# Side-chain swaps in a minibinder for ribosomal protein uL6

The target is archaeal uL6, a protein of the large ribosomal subunit, or possibly one domain of it. Its binding site combines an exposed strand, neighbouring loops and a helix.

Target sequence: MASNALSMEVEIPQGIEVTVTGDTVSVKGPKGTVSRTFMGTGLKFASKDGKITIKSAASKKNTRAVAGTVSSHIKSLITGVTDGYTSKLKLVYSHFPMTIKTQGKELVIENFLGEHNPRKAKIIGDSKVEVKGQILTVTGNGRESVGQTAANIEQATRILDRDHRVFQDGIYLIERNGVPVK

Starting 93-residue binder: GEYRLYLSAKIPEKLVVKVMKAILKAGLRDVESEEGEDGTAYFSAIVRDEKGLSKEELRKEVEERARKEVEKLAKENGLDIKLEMELFRPLPN

Computed backbone of the complex, before any changes:
């Protein structure tokens, strides 16, 4: 059987710089630099001729599935530094317009339900938050960091000690990394 | 259970991969990094609780392990690297 070798390729777009150091793939693009370590996969990585190659000398029954997953992760790194990752949330309120401010690594949410103490959400990694109308947009080059920042914002306005049938104010996720929530 | 954590440190760009390797030596896996504009590098990693520790006990142990490995790297390079844990959250089963 001539199925012992595996080779997959991921194209490197124009303007993207890839560096391979052992099991670590570093990707630099217009939006920034991200790196990921793929330990214990049995795969070898190289950057050559505008492509990232993923190779294995032995093809166990899981090797193709692992290579496919790793290929997908590498494509995600490239997406992160070219287009970026985006999550969107909607400000919902009836009588208490919220004021949104960024203070260092925190998003500060003032006047939630008229409360005097602001609500706060940590901004993770290199993520940035922009408010336009009633839409909060979280952007960044790290898929996990953008997702976690959006989750932190949604969690910051949870109503735990009031009747939810009366108080539905909050900041709610409506799009996760380009995909509408539902 | 497994936990995702986020760490940060101000480090030269050329040391980011070496710091990722130090984080791996601390027993963390699935290490990713992002670089900020202010010279801050951010690291995401996963740890598995194999001892049945509480969340707070595991967080403290992981912080200590990660800082020790990064301090070794810092000493080798004549640097003072302050590794901060930004977040420590459980992953779904």
């Amino acid at each position: 059987m001539a199925s012992n070798a595996l080779s997959m390729e991921v194209e490197i777009p124009q303007g993207i710089e890839v560096t391979v150091t052992g099991d670590t793939v570093s990707v630099k693009g217009p939006k920034g630099t991200v790196s990921r370590t793929f330990m214990g996969t049995g795969l070898k990585f190289a950057s050559k001729d505008g492509k990232i190659t993923i190779k294995s000398a032995a093809s166990k029954k899981n090797t193709r599935a692992v290579a496919g997953t790793v290929s997908s992760h590498i494509k995600s790194l490239i997406t992160g530094v070219t287009d970026g990752y985006t999550s969107k949330l909607k400000l919902v309120y009836s009588h208490f317009p919220m004021t949104i401010k960024t203070q260092g690594k925190e998003l500060v949410i003032e006047n939630f339900l008229g409360e005097h103490n602001p609500r706060k959400a940590k901004i993770i990694g290199d993520s940035k938050v922009e408010v336009k109308g009633q839409i909060l947009t979280v952007t960044g080059n790290g898929r996990e960091s953008v997702g976690q920042t959006a989750a932190n914002i949604e969690q910051a306005t949870r109503i735990l000690d009031r009747d939810h049938r009366v108080f539905q104010d909050g900041i709610y996720l409506i799009e996760r990394n380009g995909v509408p929530v539902k | 259970g497994e936990y995702r954590l986020y760490l940060s440190a101000k480090i030269p760009e050329k040391l980011v991969v070496k710091v990722m390797k130090a984080i791996l030596k601390a027993g963390l896996r699935d290490v990713e990094s992002e670089e900020g504009e202010d010279g801050t590098a951010y690291f995401s990693a996963i740890v598995r609780d194999e001892k049945g520790l509480s969340k707070e006990e595991l967080r403290k142990e992981v912080e200590e392990r990660a800082r020790k490995e990064v301090e070794k790297l810092a000493k080798e390079n004549g640097l003072d690297i302050k590794l901060e844990m930004e977040l420590f959250r459980p992953l779904p089963n």

Every structure and binding change here is computed, and none is measured. Each design is compared with the working design, the best so far, initially the starting binder.

## E to D at position 34, R to A at position 89

Binder E34 hydrogen-bonds to target S145 and the D126 backbone, and binder R89 to target Q148. Is binding lost with these swaps?

Yes, predicted binding declines sharply, leaving no reliable pose. Shorter side chains may fall short of those partners, though neither swap can be blamed alone.

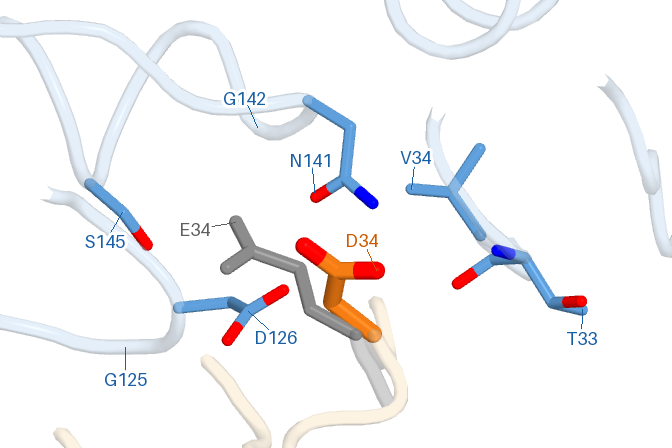
E to D at position 34 near target D126 and S145, with the old side chain gray, the new orange and target residues blue. Throughout, dashed lines are the polar contacts of just the one model drawn; only those that persist from model to model count as bonds in the text.

## D to E at position 30

Binder loop residue D30 only grazes target R36. Is this a gain-of-affinity swap?

No, predicted affinity falls steeply, and the model cannot place the binder confidently. So faint a contact does not explain the loss.

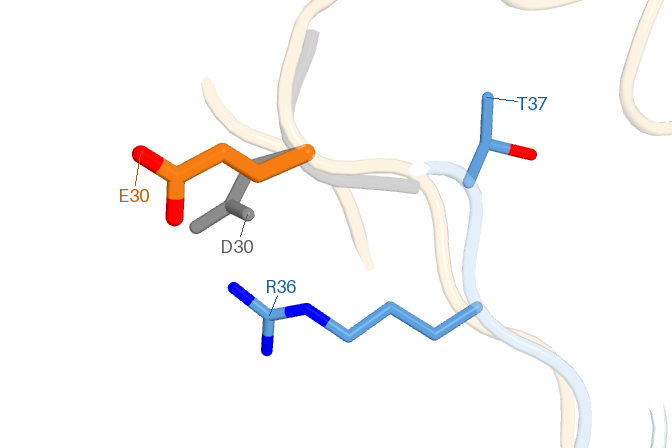
D to E at position 30, overlaid on the earlier pose near target R36 and T37.

## L to I at position 15

L15, in the binder's first helix, makes no lasting target contact. What happens to binding with isoleucine there?

It probably deteriorates badly, with no dependable pose. Contacts offer no explanation, though beta-branched isoleucine may suit the helix less well.

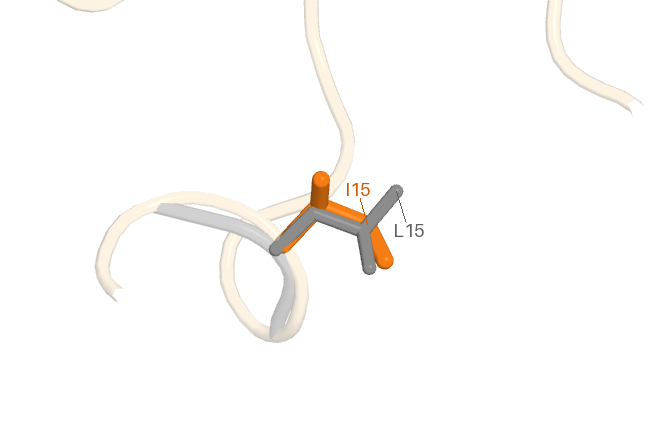
L to I at position 15, with no target residue close enough to draw.

## D to W at position 30, E to T at position 35

Binder D30 brushes target R36, while binder E35 pairs backbones with target T33. How would you describe the impact of these swaps?

Negative, most likely. The pose shifts: binder W30 lies against target T41, V66, T69 and V70, while binder T35 loses steady contact. The new packing apparently fails to repay what the shift costs.

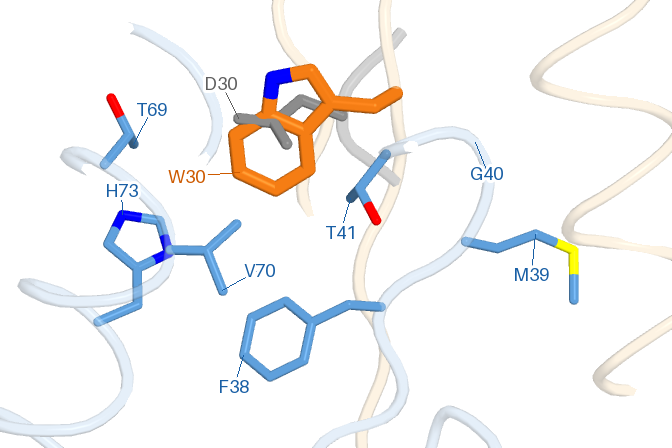
D to W at position 30 in the new pose, near target T41, T69 and V70.

## R to P at position 4

R4, in the binder's first strand, forms a salt bridge with target E144. Does the proline design outperform the working design?

No, it is predicted to do far worse, without a credible pose. Proline removes the charge and a backbone hydrogen-bond donor, and either could matter.

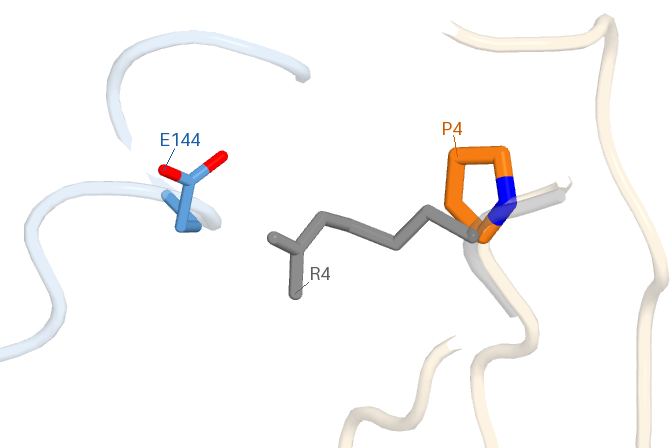
R to P at position 4, overlaid on the earlier pose near target E144.

## Y to F at position 6, S to H at position 33

Binder Y6 touches target I124 and Q148 and hydrogen-bonds to the E144 backbone. Binder S33 pairs backbones with target S35. Would you expect these swaps to help?

Yes, the model says they should, and both enter the working design. Binder F6 gives up the hydrogen bond but nestles against target I124, E144 and Q148. Binder H33 keeps the pairing and also leans on target S35. Closer packing may explain the gain, which belongs to the pair.

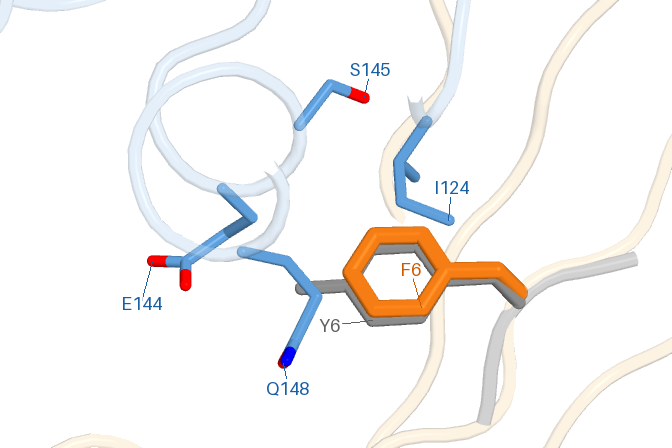
Y to F at position 6, beside target I124, E144 and Q148.

## E to S at position 35

E35, in the binder's second strand, rests against target T33 and hydrogen-bonds to it. Is binding lost with serine?

Yes, predicted binding drops heavily. The pose shifts, and binder S35 pairs with target S35 instead of T33. In this design, the strand seems to slip out of register.

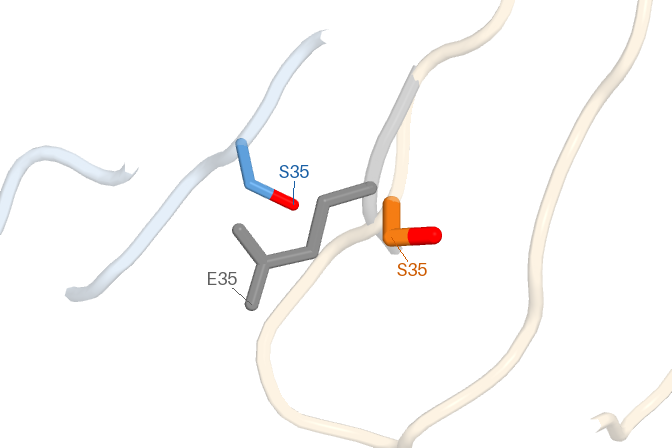
E to S at position 35 in the new pose, beside target S35.

## S to N at position 44

S44, in the binder's third strand, scarcely reaches target E144. Is asparagine a gain-of-affinity swap?

Yes, computed affinity improves, and N44 joins the working design. It sits against target E144, probably because the longer polar side chain spans the gap.

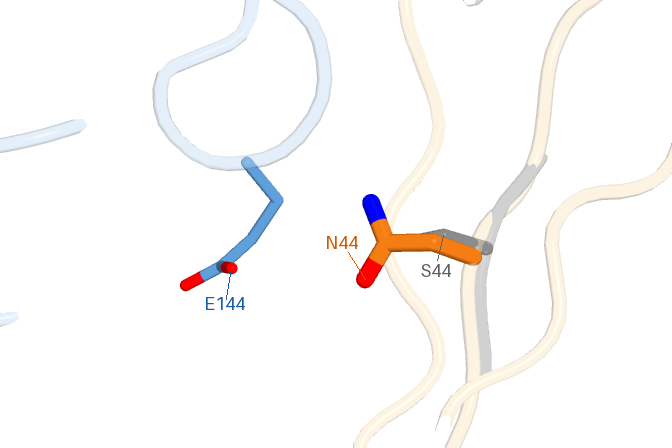
S to N at position 44, beside target E144.

## R to G at position 4, E to L at position 32

Binder R4 and E32 form salt bridges with target E144 and R36, respectively. What happens to binding with these swaps?

It probably deteriorates greatly. Binder G4 loses contact, while L32 touches target R36 and E144 without pairing charges. The lost salt bridges are a plausible joint cause.

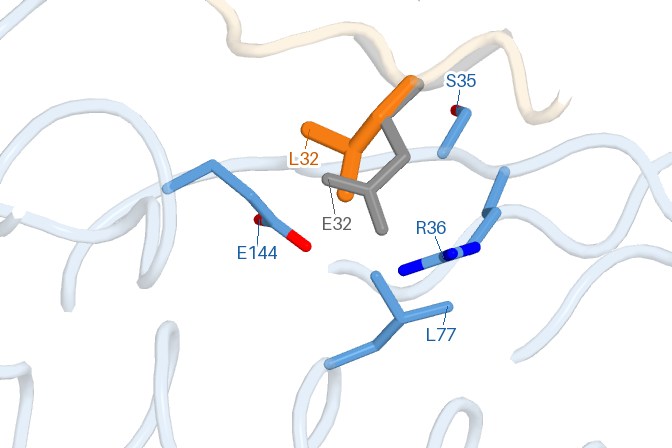
E to L at position 32, near target R36 and E144.

## L to F at position 87

L87, in the binder's fourth strand, lies against target I124 and Q148. How would you describe the impact of phenylalanine?

Negligible, most likely, so leucine stays. The ring keeps those contacts and reaches target N152, suggesting room for bulk but little reward.

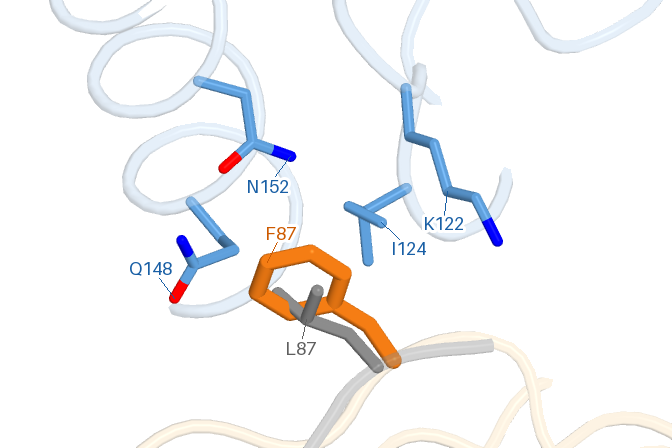
L to F at position 87, near target I124, Q148 and N152.

## N to A at position 44

Binder N44 rests on target E144. Does the alanine design outperform the working design?

No, it falls far behind in the prediction. A44 has no steady contact, and binder E34 loses its bond to the target D126 backbone. As with serine, reach seems to be lacking.

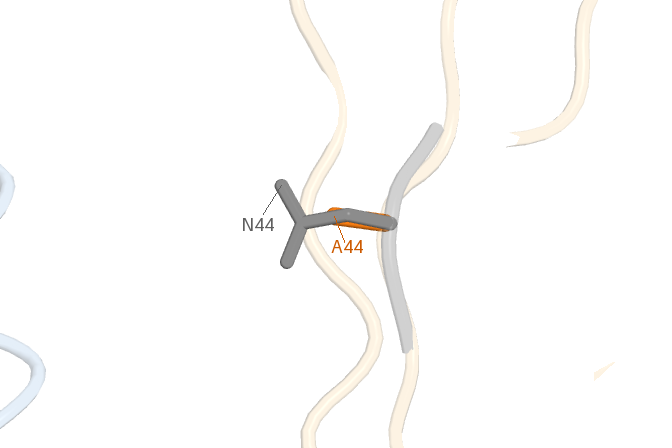
N to A at position 44, with no target residue close enough to draw.

## E to T at position 37, E to R at position 86

Binder E37 sits by target D126 and forms a salt bridge with target K128. Binder E86 hydrogen-bonds to target K122 and G125. Would you expect these swaps to help?

No, they should hinder modelled binding. Binder T37 escapes the like charge of target D126 but loses the salt bridge, while binder R86 puts positive charge beside target K122. Either could contribute.

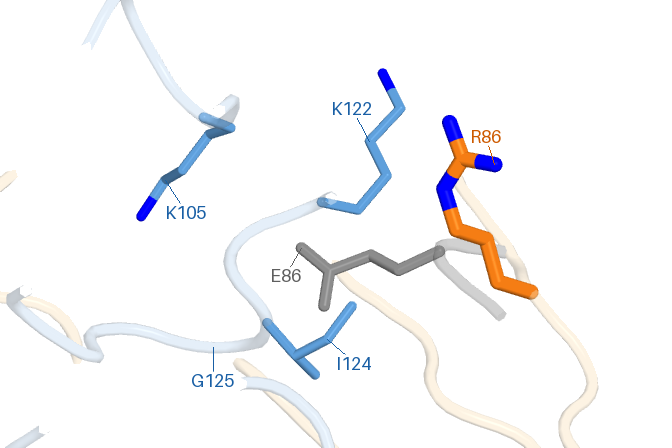
E to R at position 86, near target K105, K122 and G125.

## F to H at position 6, G to E at position 36

Binder F6 contacts target I124, E144 and Q148, while binder G36 skims target D126. Is binding lost with these swaps?

Yes, computed binding declines markedly. Binder H6 retains only target I124. Binder E36 gains a salt bridge with target K128 but presses against acidic D126. Thinner packing and crowded negative charge may share the blame.

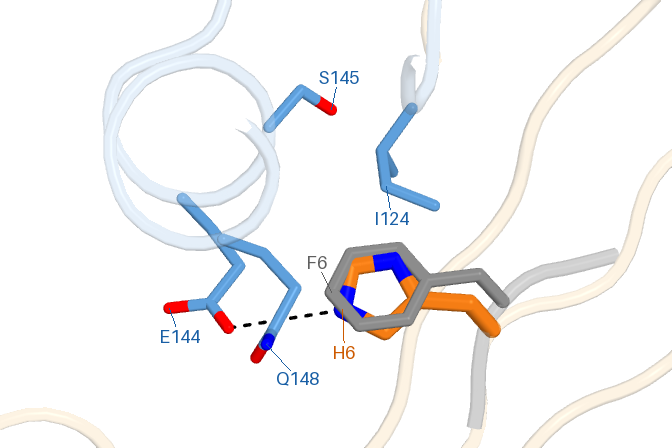
F to H at position 6, near target I124, E144 and Q148.

## E to S at position 35

Binder E35 still hydrogen-bonds to target T33, but the working design now carries N44. Is serine a gain-of-affinity swap here?

Yes, predicted affinity improves, and the swap is kept. Binder S35 stays paired with target T33 and adds a backbone hydrogen bond to target N141. Only N44 distinguishes this from the earlier serine design, so it may steady the pose enough for serine to pay off.

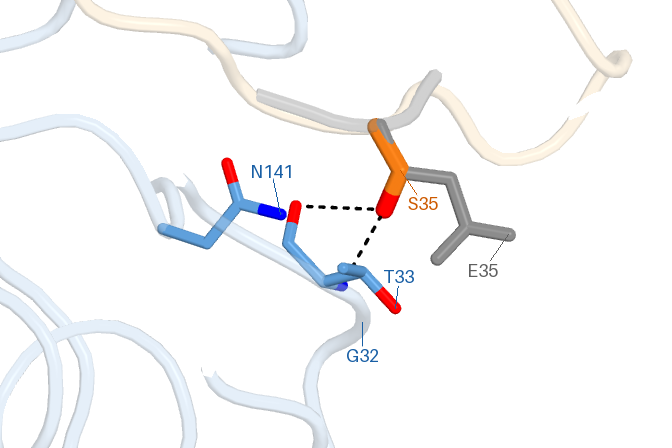
E to S at position 35, beside target T33 and N141.

## D to E at position 30, E to P at position 34

Binder D30 now forms a salt bridge with target R36, and binder E34 contacts target D126, G142 and S145. What happens to binding with these swaps?

It probably collapses, and no convincing pose emerges. Proline cannot make glutamate's side-chain bonds and may distort the strand, but E30 has already fared badly alone.

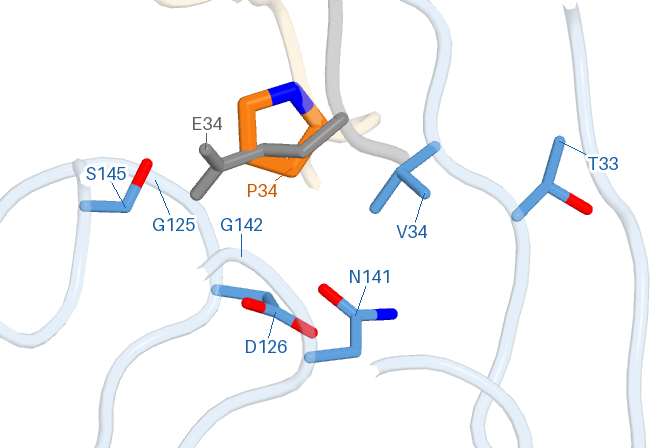
E to P at position 34, overlaid on the earlier pose near target D126, G142 and S145.

## E to Y at position 34

Binder E34 hydrogen-bonds to target S145 and the D126 backbone. How would you describe the impact of tyrosine?

Negative, most likely. Y34 keeps those bonds and adds contact with target V34 and N141, but binder H33 loses its side-chain hold on target S35. The bulky ring may be displacing its neighbours.

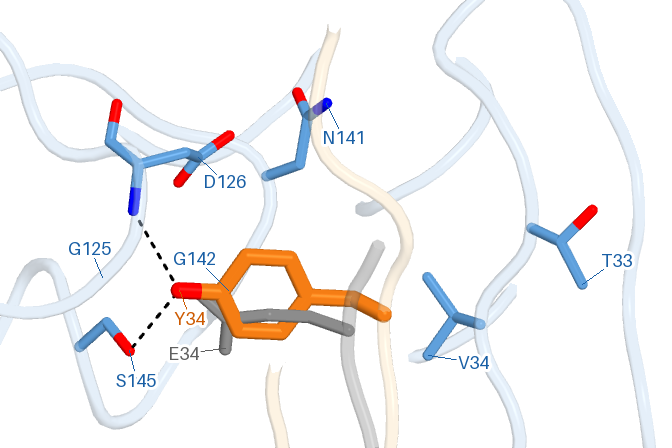
E to Y at position 34, among target V34, D126, N141 and S145.

## E to I at position 34, S to G at position 35

Binder E34 bonds to target D126 and S145, and binder S35 to target T33 and N141. Does this design outperform the working design?

No, it is predicted to trail badly, with its placement uncertain. Isoleucine has no polar tip, and glycine may loosen the strand; their effects cannot be separated.

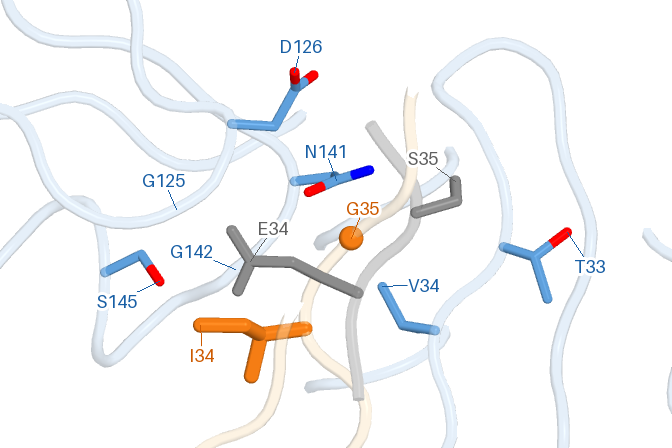
E to I at position 34 and S to G at position 35, overlaid on the earlier pose near target T33, D126 and S145.

## M to R at position 20, L to H at position 87

Binder M20, in the first helix, covers target T24, S35 and R36. Binder L87 touches target I124 and Q148. Would you expect these swaps to help?

No, they should greatly hinder modelled binding, and no trustworthy pose results. Both make nonpolar contacts polar, and the arginine might also repel target R36.

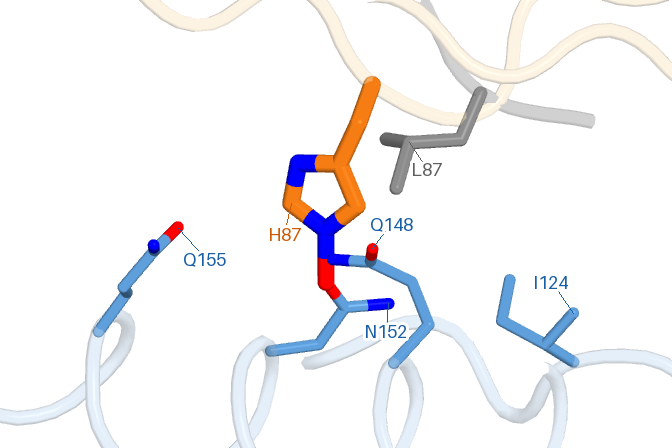
L to H at position 87, near target I124, Q148 and N152.

## What does this target want from a binder?

The best design carries F6, H33, S35 and N44. It is predicted to bind far better than the start, with a confidently modelled interface.

Final sequence: GEYRLFLSAKIPEKLVVKVMKAILKAGLRDVEHESGEDGTAYFNAIVRDEKGLSKEELRKEVEERARKEVEKLAKENGLDIKLEMELFRPLPN

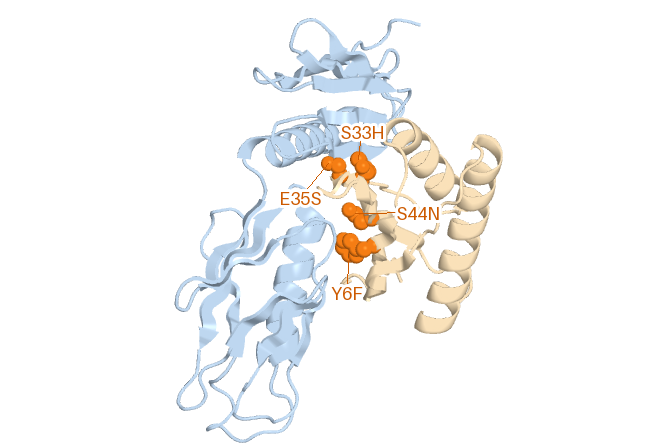
The final complex, with the target pale blue, the binder pale orange and the changed side chains as orange spheres.

The predictions favor a binder whose residues 31, 33 and 35 pair backbones with target T37, S35 and T33. Binder position 34 does best as glutamate, reaching target S145 and the D126 backbone. Position 44 favors asparagine against target E144, and serine at 35 helps only with that asparagine present.

Around this core, the model favors opposite charges: binder R4 with target E144, binder D30 and E32 with target R36, and binder E86 near target K105 and K122. Nonpolar binder side chains supply the packing, with F6 and leucine or phenylalanine at 87 on target I124 and Q148, and V17, M20 and L24 over the target's strand region.

The predictions argue against strand prolines, a short side chain at 44, and even mild-looking swaps at 15 and 30. Paired swaps also caution against histidine at 6 or 87 and arginine at 20 or 86. Extra contacts alone do not ensure better predicted binding, especially when they disturb the strand pairing.